The binder lies against a surface built mainly from one helix of the target, a DUF1491 domain-containing protein from Methyloligella. Beside that helix run the chain's first few residues and two short loops. The surface is mixed: greasy and aromatic side chains sit among charged ones, so a binder has to offer both hydrophobic cover and well-placed polar groups.

The target's sequence: MTRLKSELWVRAYMWRLEGEGVPTVIVRRGNTEAGAIYILINRLDRTVRLFGPAPAGLAEAAGERSFVALFEGRFVPEIDANERLMREAEFDPDLWVVEAEDRAGRHFLEDWLADDAGF

The 70-residue minibinder at the start: DAEELHRVVEELLDLMDEYRAAVRRRGRPPSPEAIRYAYEILASQRRGEALSAEEMRRLKAEFVEAVRRE

Co-folded model of the target and the binder:
């Protein structure tokens, strides 16, 4: 079993989205090896959707990386997402934040969403 | 062999970055085929799919050949 280093996963994600015409930026660099990855989808209307790692209680197969949508999958004001991320960083200073900008709100995470994300 | 896997994935991503820079200098977007390789790296992190160094070496070789055809 091997999970990619977080930095490599982030590079691949950014490469994929840039190739689809969706600009990305690293808002916060985390631990290169194992930092938790959070994804912001910015619709350029002051709202964002936030994805974070699936809860640890959802055991995954070796090599698997899964996400859940926070805020029940809603687009929320940027300030709310930033406040949530600040709270997460207090408990886990090693986390990454990657932001994608897309007016249609595309995230390209469908194949990596955990079942109970529902959103 | 986790170290070998990460080395090969990093090498592939470096080649992809070089390719993208090259096509951008010519005013062209990367081909849709080339974009697939980023998806393949990500797909290795889904349930039921295991990433192996051997598979990544094969993907790297495929990428080099695909770019050569352009």
């Amino acid at each position: 079993m091997t999970r990619l280093k977080s930095e490599l996963w982030v590079r691949a994600y950014m490469w994929r989205l840039e190739g689809e015409g969706v600009p990305t930026v690293i808002v916060r660099r985390g631990n290169t090896e194992a930092g938790a990855i959070y994804i912001l989808i910015n619709r350029l209307d002051r709202t964002v959707r936030l994805f974070g790692p699936a809860p640890a209680g959802l055991a995954e197969a070796a090599g698997e990386r899964s996400f859940v949508a926070l805020f029940e999958g809603r687009f929320v004001p940027e300030i709310d997402a930033n406040e949530r991320l600040m709270r997460e960083a207090e408990f886990d200073p090693d986390l990454w934040v990657v932001e994608a900008e897309d007016r249609a709100g595309r995230h390209f995470l469908e194949d990596w969403l955990a079942d109970d994300a529902g959103f | 062999d986790a170290e070998e896997l990460h080395r090969v994935v990093e090498e592939l991503l470096d080649l992809m970055d070089e390719y993208r820079a090259a096509v951008r200098r010519r005013g062209r977007p990367p081909s849709p085929e080339a974009i697939r390789y980023a998806y393949e790296i990500l797909a290795s992190q889904r349930r039921g799919e295991a990433l192996s160094a051997e598979e990544m070496r094969r993907l790297k070789a495929e990428f080099v050949e695909a770019v050569r055809r352009e």

On the target, the helix contributes L8, W9, R11, A12, Y13, W15, R16, E18 and G19. The N-terminal stretch M1 to K5 lies at one edge, with E64 and R65 nearby, and D111 and W112 at another. The binder answers with its first two helices. From helix 1, L13 covers L8, R11 and A12, while D14 and D17 form salt bridges with R11. From helix 2, L42 reaches W9, A12, Y13 and W112. The third helix makes no listed contact.

Every structure here is a computed model, and whether a mutation helps or hurts binding is likewise a computed prediction that no experiment has checked.

Each mutant below starts from the best design so far. Pause at each question before reading on.

## Mutant 1: I35Y

I35 sits on the binder's helix 2, packed against the target's W15 and G19. What happens when this greasy side chain becomes a tyrosine, which is aromatic and carries a hydroxyl?

Prediction: computed binding goes up, and I35Y joins the best design so far. Y35 still packs on W15 and G19, and it adds contact and a hydrogen bond with the target's E18. The binder's R20 and R24 now form salt bridges with E18 too. Y39 loses its hydrogen bond to D111 and its packing on W112, and L51 leaves L4. The likely reason for the gain is that tyrosine offers an aromatic face to W15 and a polar group to E18.

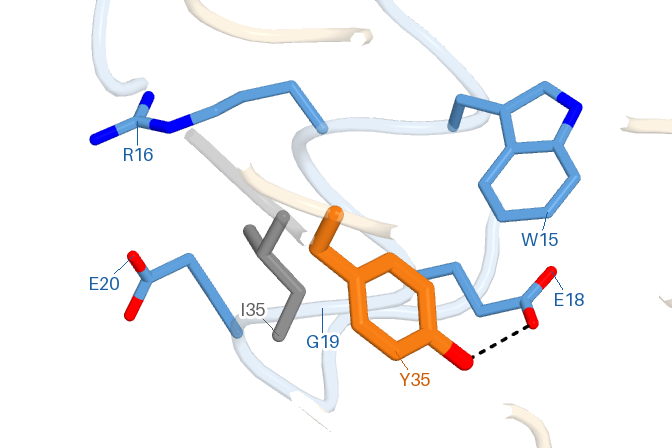
Close-up of I35Y, with the old side chain in gray, the new one in orange and the target's W15, R16, E18, G19 and E20 in blue. Here and below, any dashes link polar atoms that lie close in one sampled model; a bond that most other predictions lack is treated as absent in the text.

## Mutant 2: L13W/Y35F/R46S

Three mutations arrive together: a larger side chain at L13 in the middle of helix 1, a tyrosine without its hydroxyl at 35, and a small serine in place of R46 in the loop after helix 2. Does the interface tolerate them?

Prediction: the mutant is far inferior by the score, so the best design so far stands. Before the change, L13 covers L8, R11 and A12, Y35 bonds to E18, and R46 packs on D111 and W112 with a salt bridge to D111. Afterward the model no longer places the binder reliably, so there are no new contacts to interpret. The three mutations can't be told apart here.

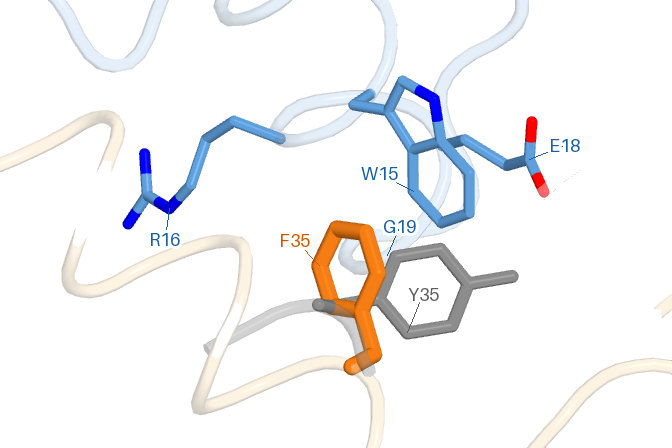
Close-up of Y35F, the variant laid onto the earlier design's pose, with the target's W15, R16, E18 and G19.

## Mutant 3: H6K/Y35T/R47H

H6, near the start of helix 1, packs on the target's L4, K5 and L8 and hydrogen-bonds to the backbone of R3 and K5. What if it becomes lysine, while Y35 shrinks to threonine and the loop residue R47 turns to histidine?

Prediction: computed binding drops steeply, and none of the three is kept. K6 gives up all of H6's contacts and packs only on T2. T35 still meets W15 and G19 but no longer reaches E18. Residue 47 has only slight contact either way, and a new salt bridge from E10 to K5 does not rescue the mutant. One plausible contributor is charge, since lysine brings a positive group toward the target's own K5, but the loss at position 35 comes with it.

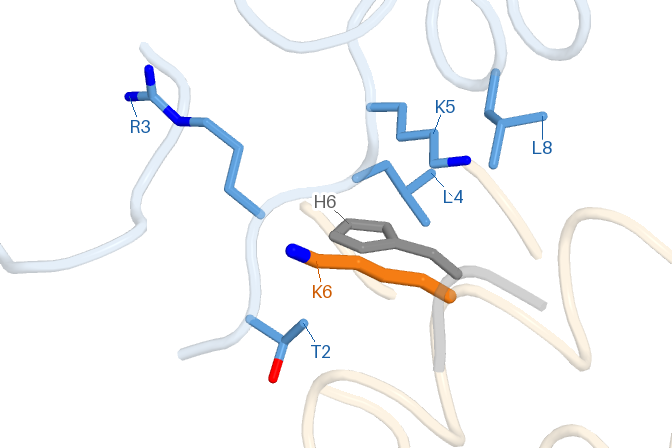
Close-up of H6K, with the target's T2, R3, L4, K5 and L8.

## Mutant 4: H6N/P30V/R58E

Position 6 changes again, this time to asparagine, which is polar but uncharged. With it, P30 in the loop between helices 1 and 2 becomes valine, and R58 on helix 3, far from any steady contact, becomes glutamate. Better or worse?

Prediction: the modelled interaction gets stronger, and all three mutations are carried forward. N6 keeps the packing on L4, K5 and L8 and the hydrogen bond to K5's backbone, though not the one to R3's. V30 now packs on W15, where P30 only grazed E18. E58 touches nothing on the target. The new hydrophobic contact at V30 may help, but the trio is scored as a unit, so no single mutation earns the credit.

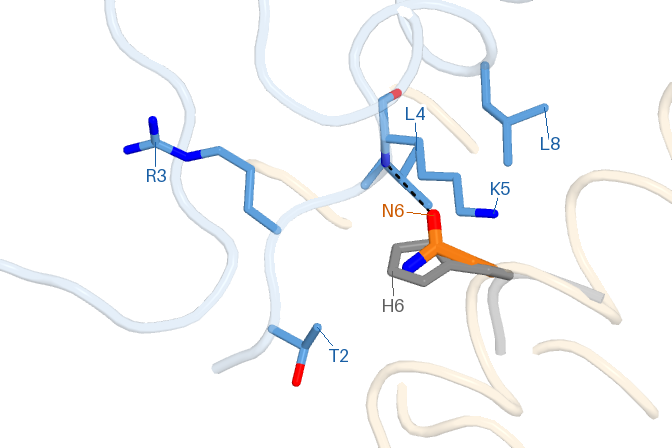
Close-up of H6N, with the target's T2, R3, L4, K5 and L8.

## Mutant 5: A50G

A50 lies in the loop after helix 2 and comes only lightly against the target's M1. Does trimming it to glycine matter?

Prediction: computed binding stays about level, and A50 remains. G50 has the same faint contact with M1 as before. With so little at stake on either side of the change, a flat result is unsurprising.

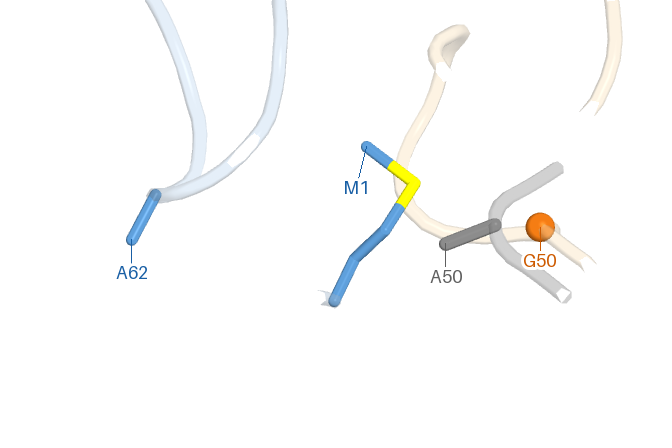
Close-up of A50G, with the target's M1 and A62.

## Mutant 6: I41M

I41 on helix 2 packs against A12, a small residue on the target's helix. Methionine is also hydrophobic, but longer and more flexible. Is it a fair swap?

Prediction: it is computed to be unfavorable, and I41 stays. M41 still packs on A12, so the direct contact doesn't explain the drop. The differences lie around it: V30 leaves W15, L42 loses its backbone hydrogen bond to W112, and R46 no longer packs on W112. Perhaps the longer side chain fits less well beside so small a partner and disturbs its neighbors.

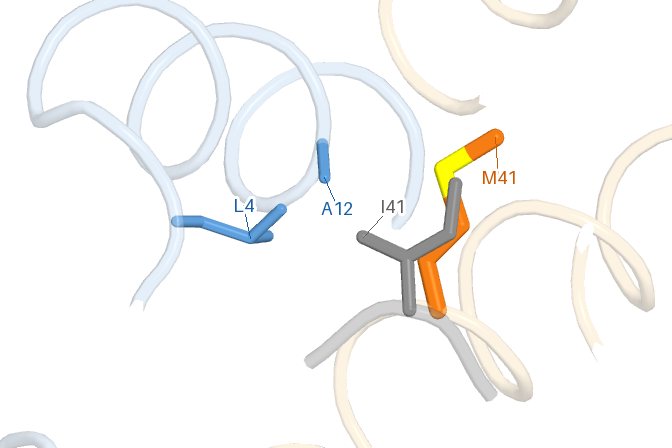
Close-up of I41M, with the target's L4 and A12.

## Mutant 7: R46N

R46, in the loop after helix 2, packs on D111 and W112. What does a shorter, uncharged asparagine do there?

Prediction: the score barely moves, and R46 is retained. N46 exchanges the packing on both residues for a hydrogen bond to W112. One kind of contact seems to make up for the other, which suggests that this edge doesn't depend on arginine's charge.

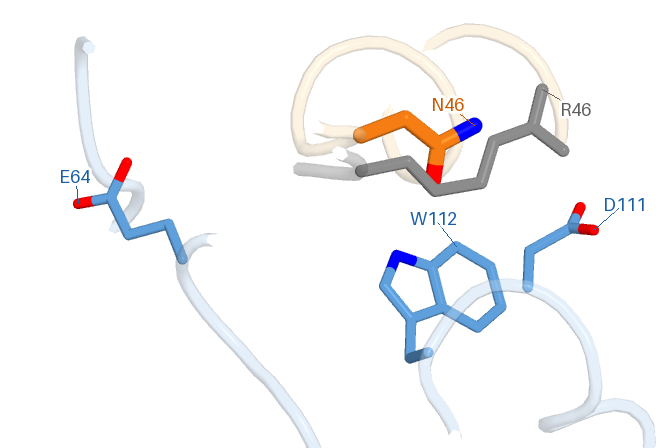
Close-up of R46N, with the target's E64, D111 and W112.

## Mutant 8: L5M/R20M/S52E

R20 on helix 1 both packs on W15 and E18 and forms a salt bridge with E18. Can methionine replace it, alongside L5M near the start of the same helix and S52E in a loop away from the target?

Prediction: the mutant is inferior by the score, and its mutations are dropped. M5 gains packing on T2 and L4, and E52 has no steady contact. M20 keeps the packing but, being uncharged, cannot keep the salt bridge. Y35's hydrogen bond to E18 and V30's packing on W15 disappear as well. The weakened grip on E18 is a reasonable suspect, though the mutations were not separated.

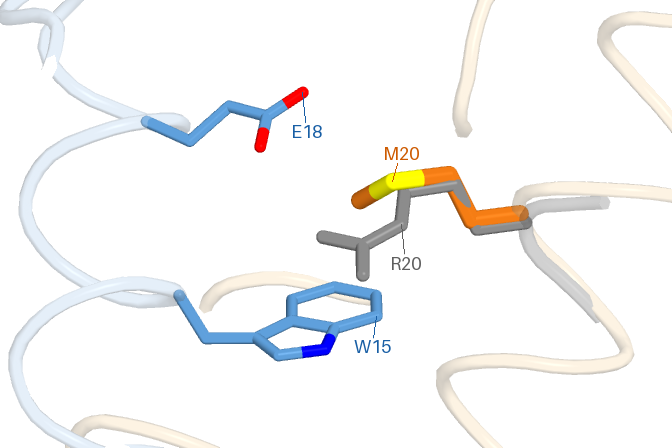
Close-up of R20M, with the target's W15 and E18.

## Mutant 9: R24Y

R24, further along helix 1, forms a salt bridge with the target's E18. If tyrosine takes its place, is the charge missed?

Prediction: there is next to no change in computed binding, and R24 stays. Y24 hydrogen-bonds to E18, so a polar link survives without the positive charge. That may be why the swap costs so little.

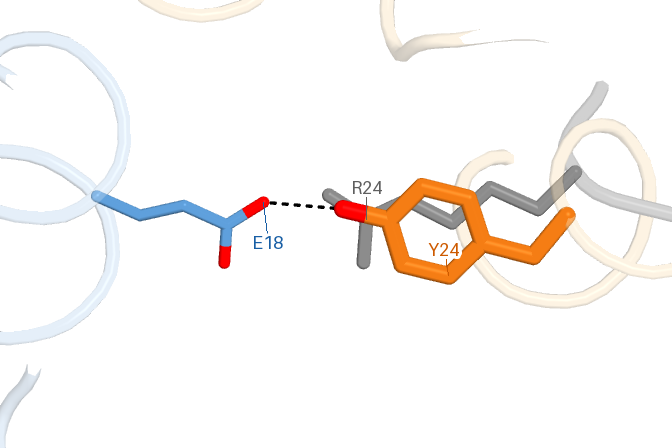
Close-up of R24Y, with the target's E18.

## Mutant 10: A2S/A43G/Q45S

Q45, at the end of helix 2, packs on R3, L4 and W9 and hydrogen-bonds to L4's backbone. What if it becomes serine, with A2S at the start of helix 1 and A43G on helix 2?

Prediction: the score is roughly unchanged, so the best design so far remains. That is striking, because S45 loses every steady contact and L42's backbone hydrogen bond to W112 goes too. In return, L5 packs on T2, and S2 lightly meets T2 and R3. Whether these small gains offset the losses, or Q45's contacts simply count for little, the model doesn't say.

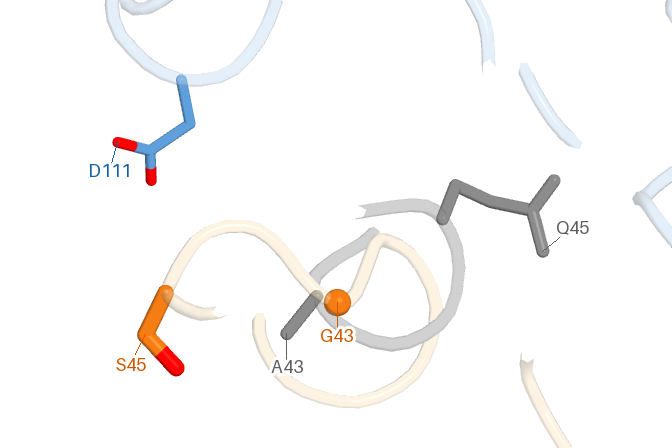
Close-up of Q45S and A43G, the old binder laid onto the new pose, with the target's D111.

## Mutant 11: L13W

Tryptophan returns at position 13, now alone. L13 covers L8, R11 and A12. Does a much larger aromatic side chain cover them better?

Prediction: computed binding falls heavily, and L13 is kept. Yet W13 holds all three contacts and adds packing on W15 and a hydrogen bond to L8's backbone. The losses are on helix 2: A38 leaves R16, I41 leaves A12, and L42 drops its backbone bond to W112. The probable cause is size, with the bulky ring gaining its own contacts at the expense of helix 2's.

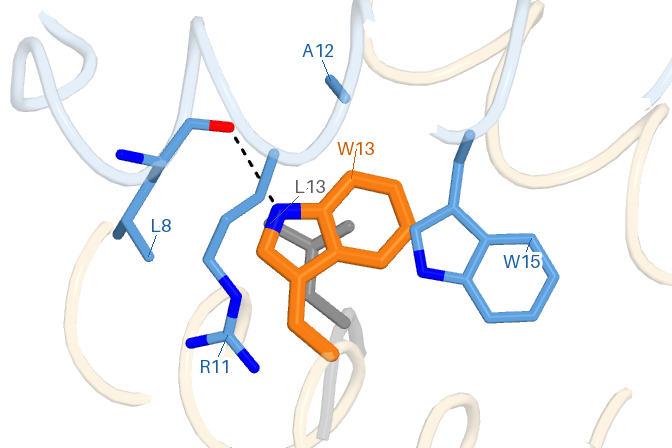
Close-up of L13W, with the target's L8, R11, A12 and W15.

## Mutant 12: N6A/D17N/R24Q

Three polar positions on helix 1 are altered at once: N6 loses its polar group, and D17 and R24 lose their charges. How much does the interface rely on them?

Prediction: the modelled interaction gets weaker, and all three revert. A6 keeps only a faint touch on L8. N17 still hydrogen-bonds to W15 but has no salt bridge with R11, and Q24 has no steady contact with E18. Fewer polar links to the target would fit the decline, but the share of each mutation is unknown.

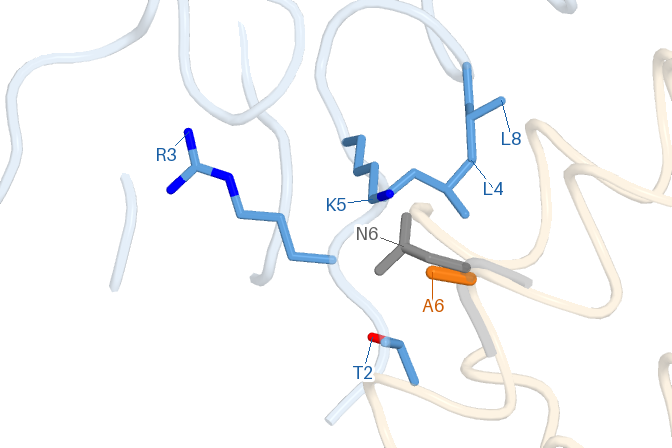
Close-up of N6A, with the target's T2, R3, L4, K5 and L8.

## Mutant 13: E10A/D17V/A38Q

Now D17 becomes greasy valine, E10 on the same helix shrinks to alanine, and the small A38 on helix 2, packed on W15 and R16, grows into glutamine. What follows?

Prediction: this is computed to be strongly unfavorable, and nothing is carried forward. A10 still packs on L8. V17 packs on W15 but gives up both the salt bridge with R11 and the hydrogen bond to W15. Q38 keeps W15 and loses R16, while V30's packing and L42's backbone bond also vanish. Leaving R11's positive charge with one fewer acidic partner probably hurts, though A38Q may share the blame.

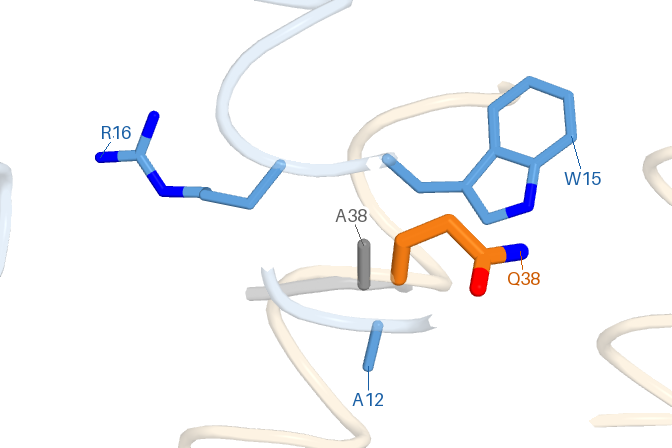
Close-up of A38Q, with the target's A12, W15 and R16.

## Mutant 14: M16V/Q45I/S52T

M16 on helix 1 packs on W15. What if it shortens to valine while Q45 becomes hydrophobic isoleucine and S52, which has no steady contact, becomes threonine?

Prediction: computed binding goes down by a wide margin, and the best design so far holds. V16 still packs on W15. I45 packs on L4 and E64 but loses R3, W9 and the hydrogen bond. Those losses alone are a poor explanation, since Q45S shed the same contacts within a mutant that held level. A38's packing on R16 and L42's backbone bond go as well, but the contacts don't settle which mutation is responsible.

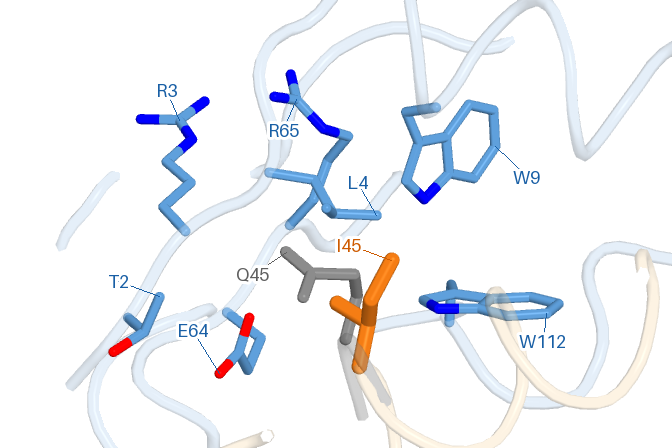
Close-up of Q45I, with the target's T2, R3, L4, W9, E64, R65 and W112.

## Mutant 15: R47H

R47, in the loop after helix 2, only grazes the target's E64. Histidine was tried here earlier in company; what does it do by itself?

Prediction: computed binding is essentially the same, and R47 stays. H47 loses even the slight touch on E64. So weak a contact leaves little to lose.

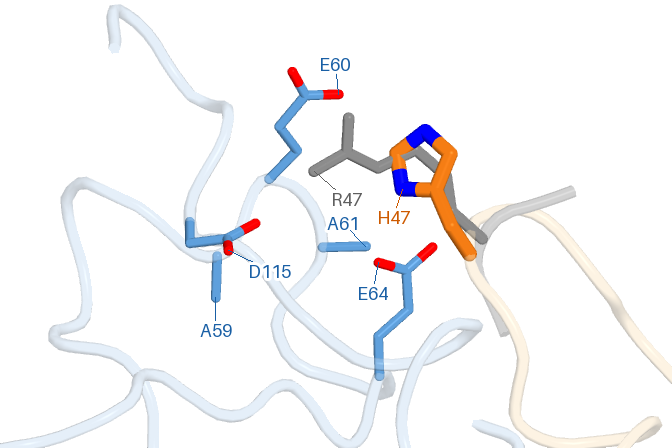
Close-up of R47H, with the target's A59, E60, A61, E64 and D115.

## Mutant 16: R20M/L42M/A43M

Three methionines enter together, at R20 on helix 1 and at L42 and A43 on helix 2. Does more flexible, greasy surface help?

Prediction: the mutant is inferior by the score, and none of the three is adopted. M42 preserves every contact of L42, and M43 gains packing on W112. M20, however, loses both packing and salt bridge with E18, and Y35's hydrogen bond to E18 goes too. The loss of charge at position 20 is again a likely factor, as in the earlier mutant that carried R20M, but it has never been tested alone.

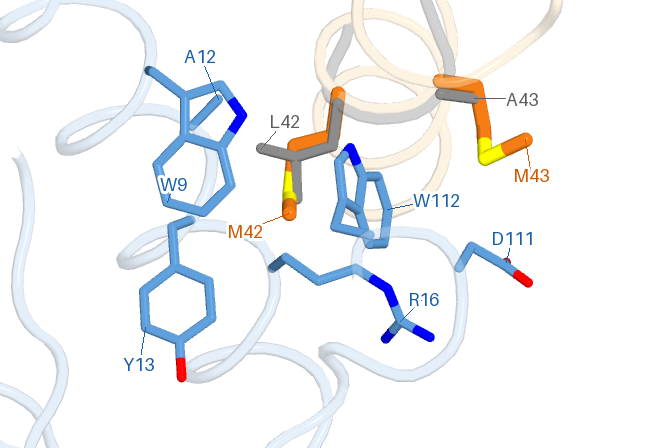
Close-up of L42M and A43M, with the target's W9, A12, Y13, R16, D111 and W112.

## Mutant 17: L13Q/S44R/A50V

Finally, L13 becomes polar glutamine, accompanied by S44R on the far side of helix 2 from steady contact and A50V in the loop. Can position 13 be polar?

Prediction: computed binding collapses, and the best design so far is unchanged. The model gives no dependable placement for the binder, so the new contacts can't be read. Putting a polar group where L13 covers L8 and A12 is a plausible cause, but S44R and A50V came with it.

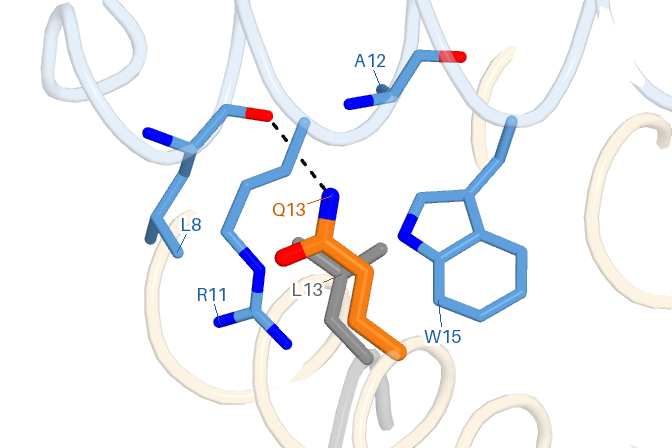
Close-up of L13Q, with the target's L8, R11, A12 and W15.

## The final design

The overall best is the fourth mutant, which carries I35Y, H6N, P30V and R58E. It is predicted to bind better than the starting design.

The final sequence: DAEELNRVVEELLDLMDEYRAAVRRRGRPVSPEAYRYAYEILASQRRGEALSAEEMRELKAEFVEAVRRE

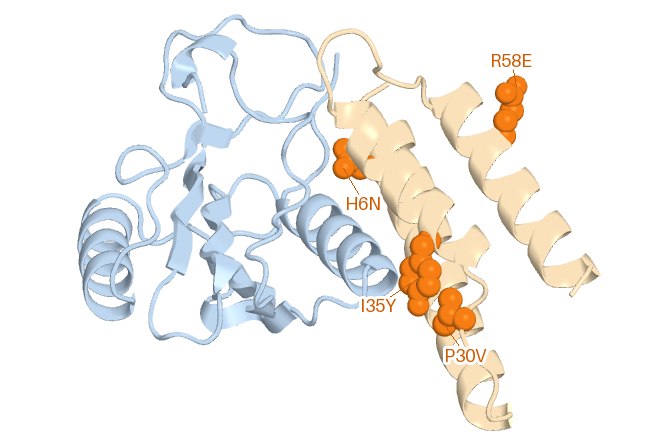
The whole final complex, with the target in pale blue, the binder in pale orange and the side chains that differ from the start as orange spheres.

## What this target wants from a binder

The predictions favor a hydrophobic center flanked by matched charges. At position 13, leucine is the side chain to keep: tryptophan alone is sharply worse, and glutamine fails in company. At 41, isoleucine suits A12 better than methionine does.

Around W15 and E18, tyrosine at 35 is the clearest gain, pairing aromatic packing with a hydrogen bond. Arginine at 20 looks worth keeping, since both mutants without it decline, though other mutations came along. At 24, arginine or tyrosine serves equally well; both keep a polar link to E18.

Facing R11, an acid at 17 appears valuable, as both mutants that lose it get worse, again in mixed company. At 6, asparagine belongs to the best design, while the mutants with lysine or alanine there fall behind. Valine at 30 is promising but unproven by itself.

The loop positions 46, 47 and 50 tolerate the single changes tried, so they offer little leverage. The main things to avoid are bulk or polarity at 13 and the loss of charged partners for R11 and E18. New contacts are also no guarantee: L13W gains several and still scores far worse.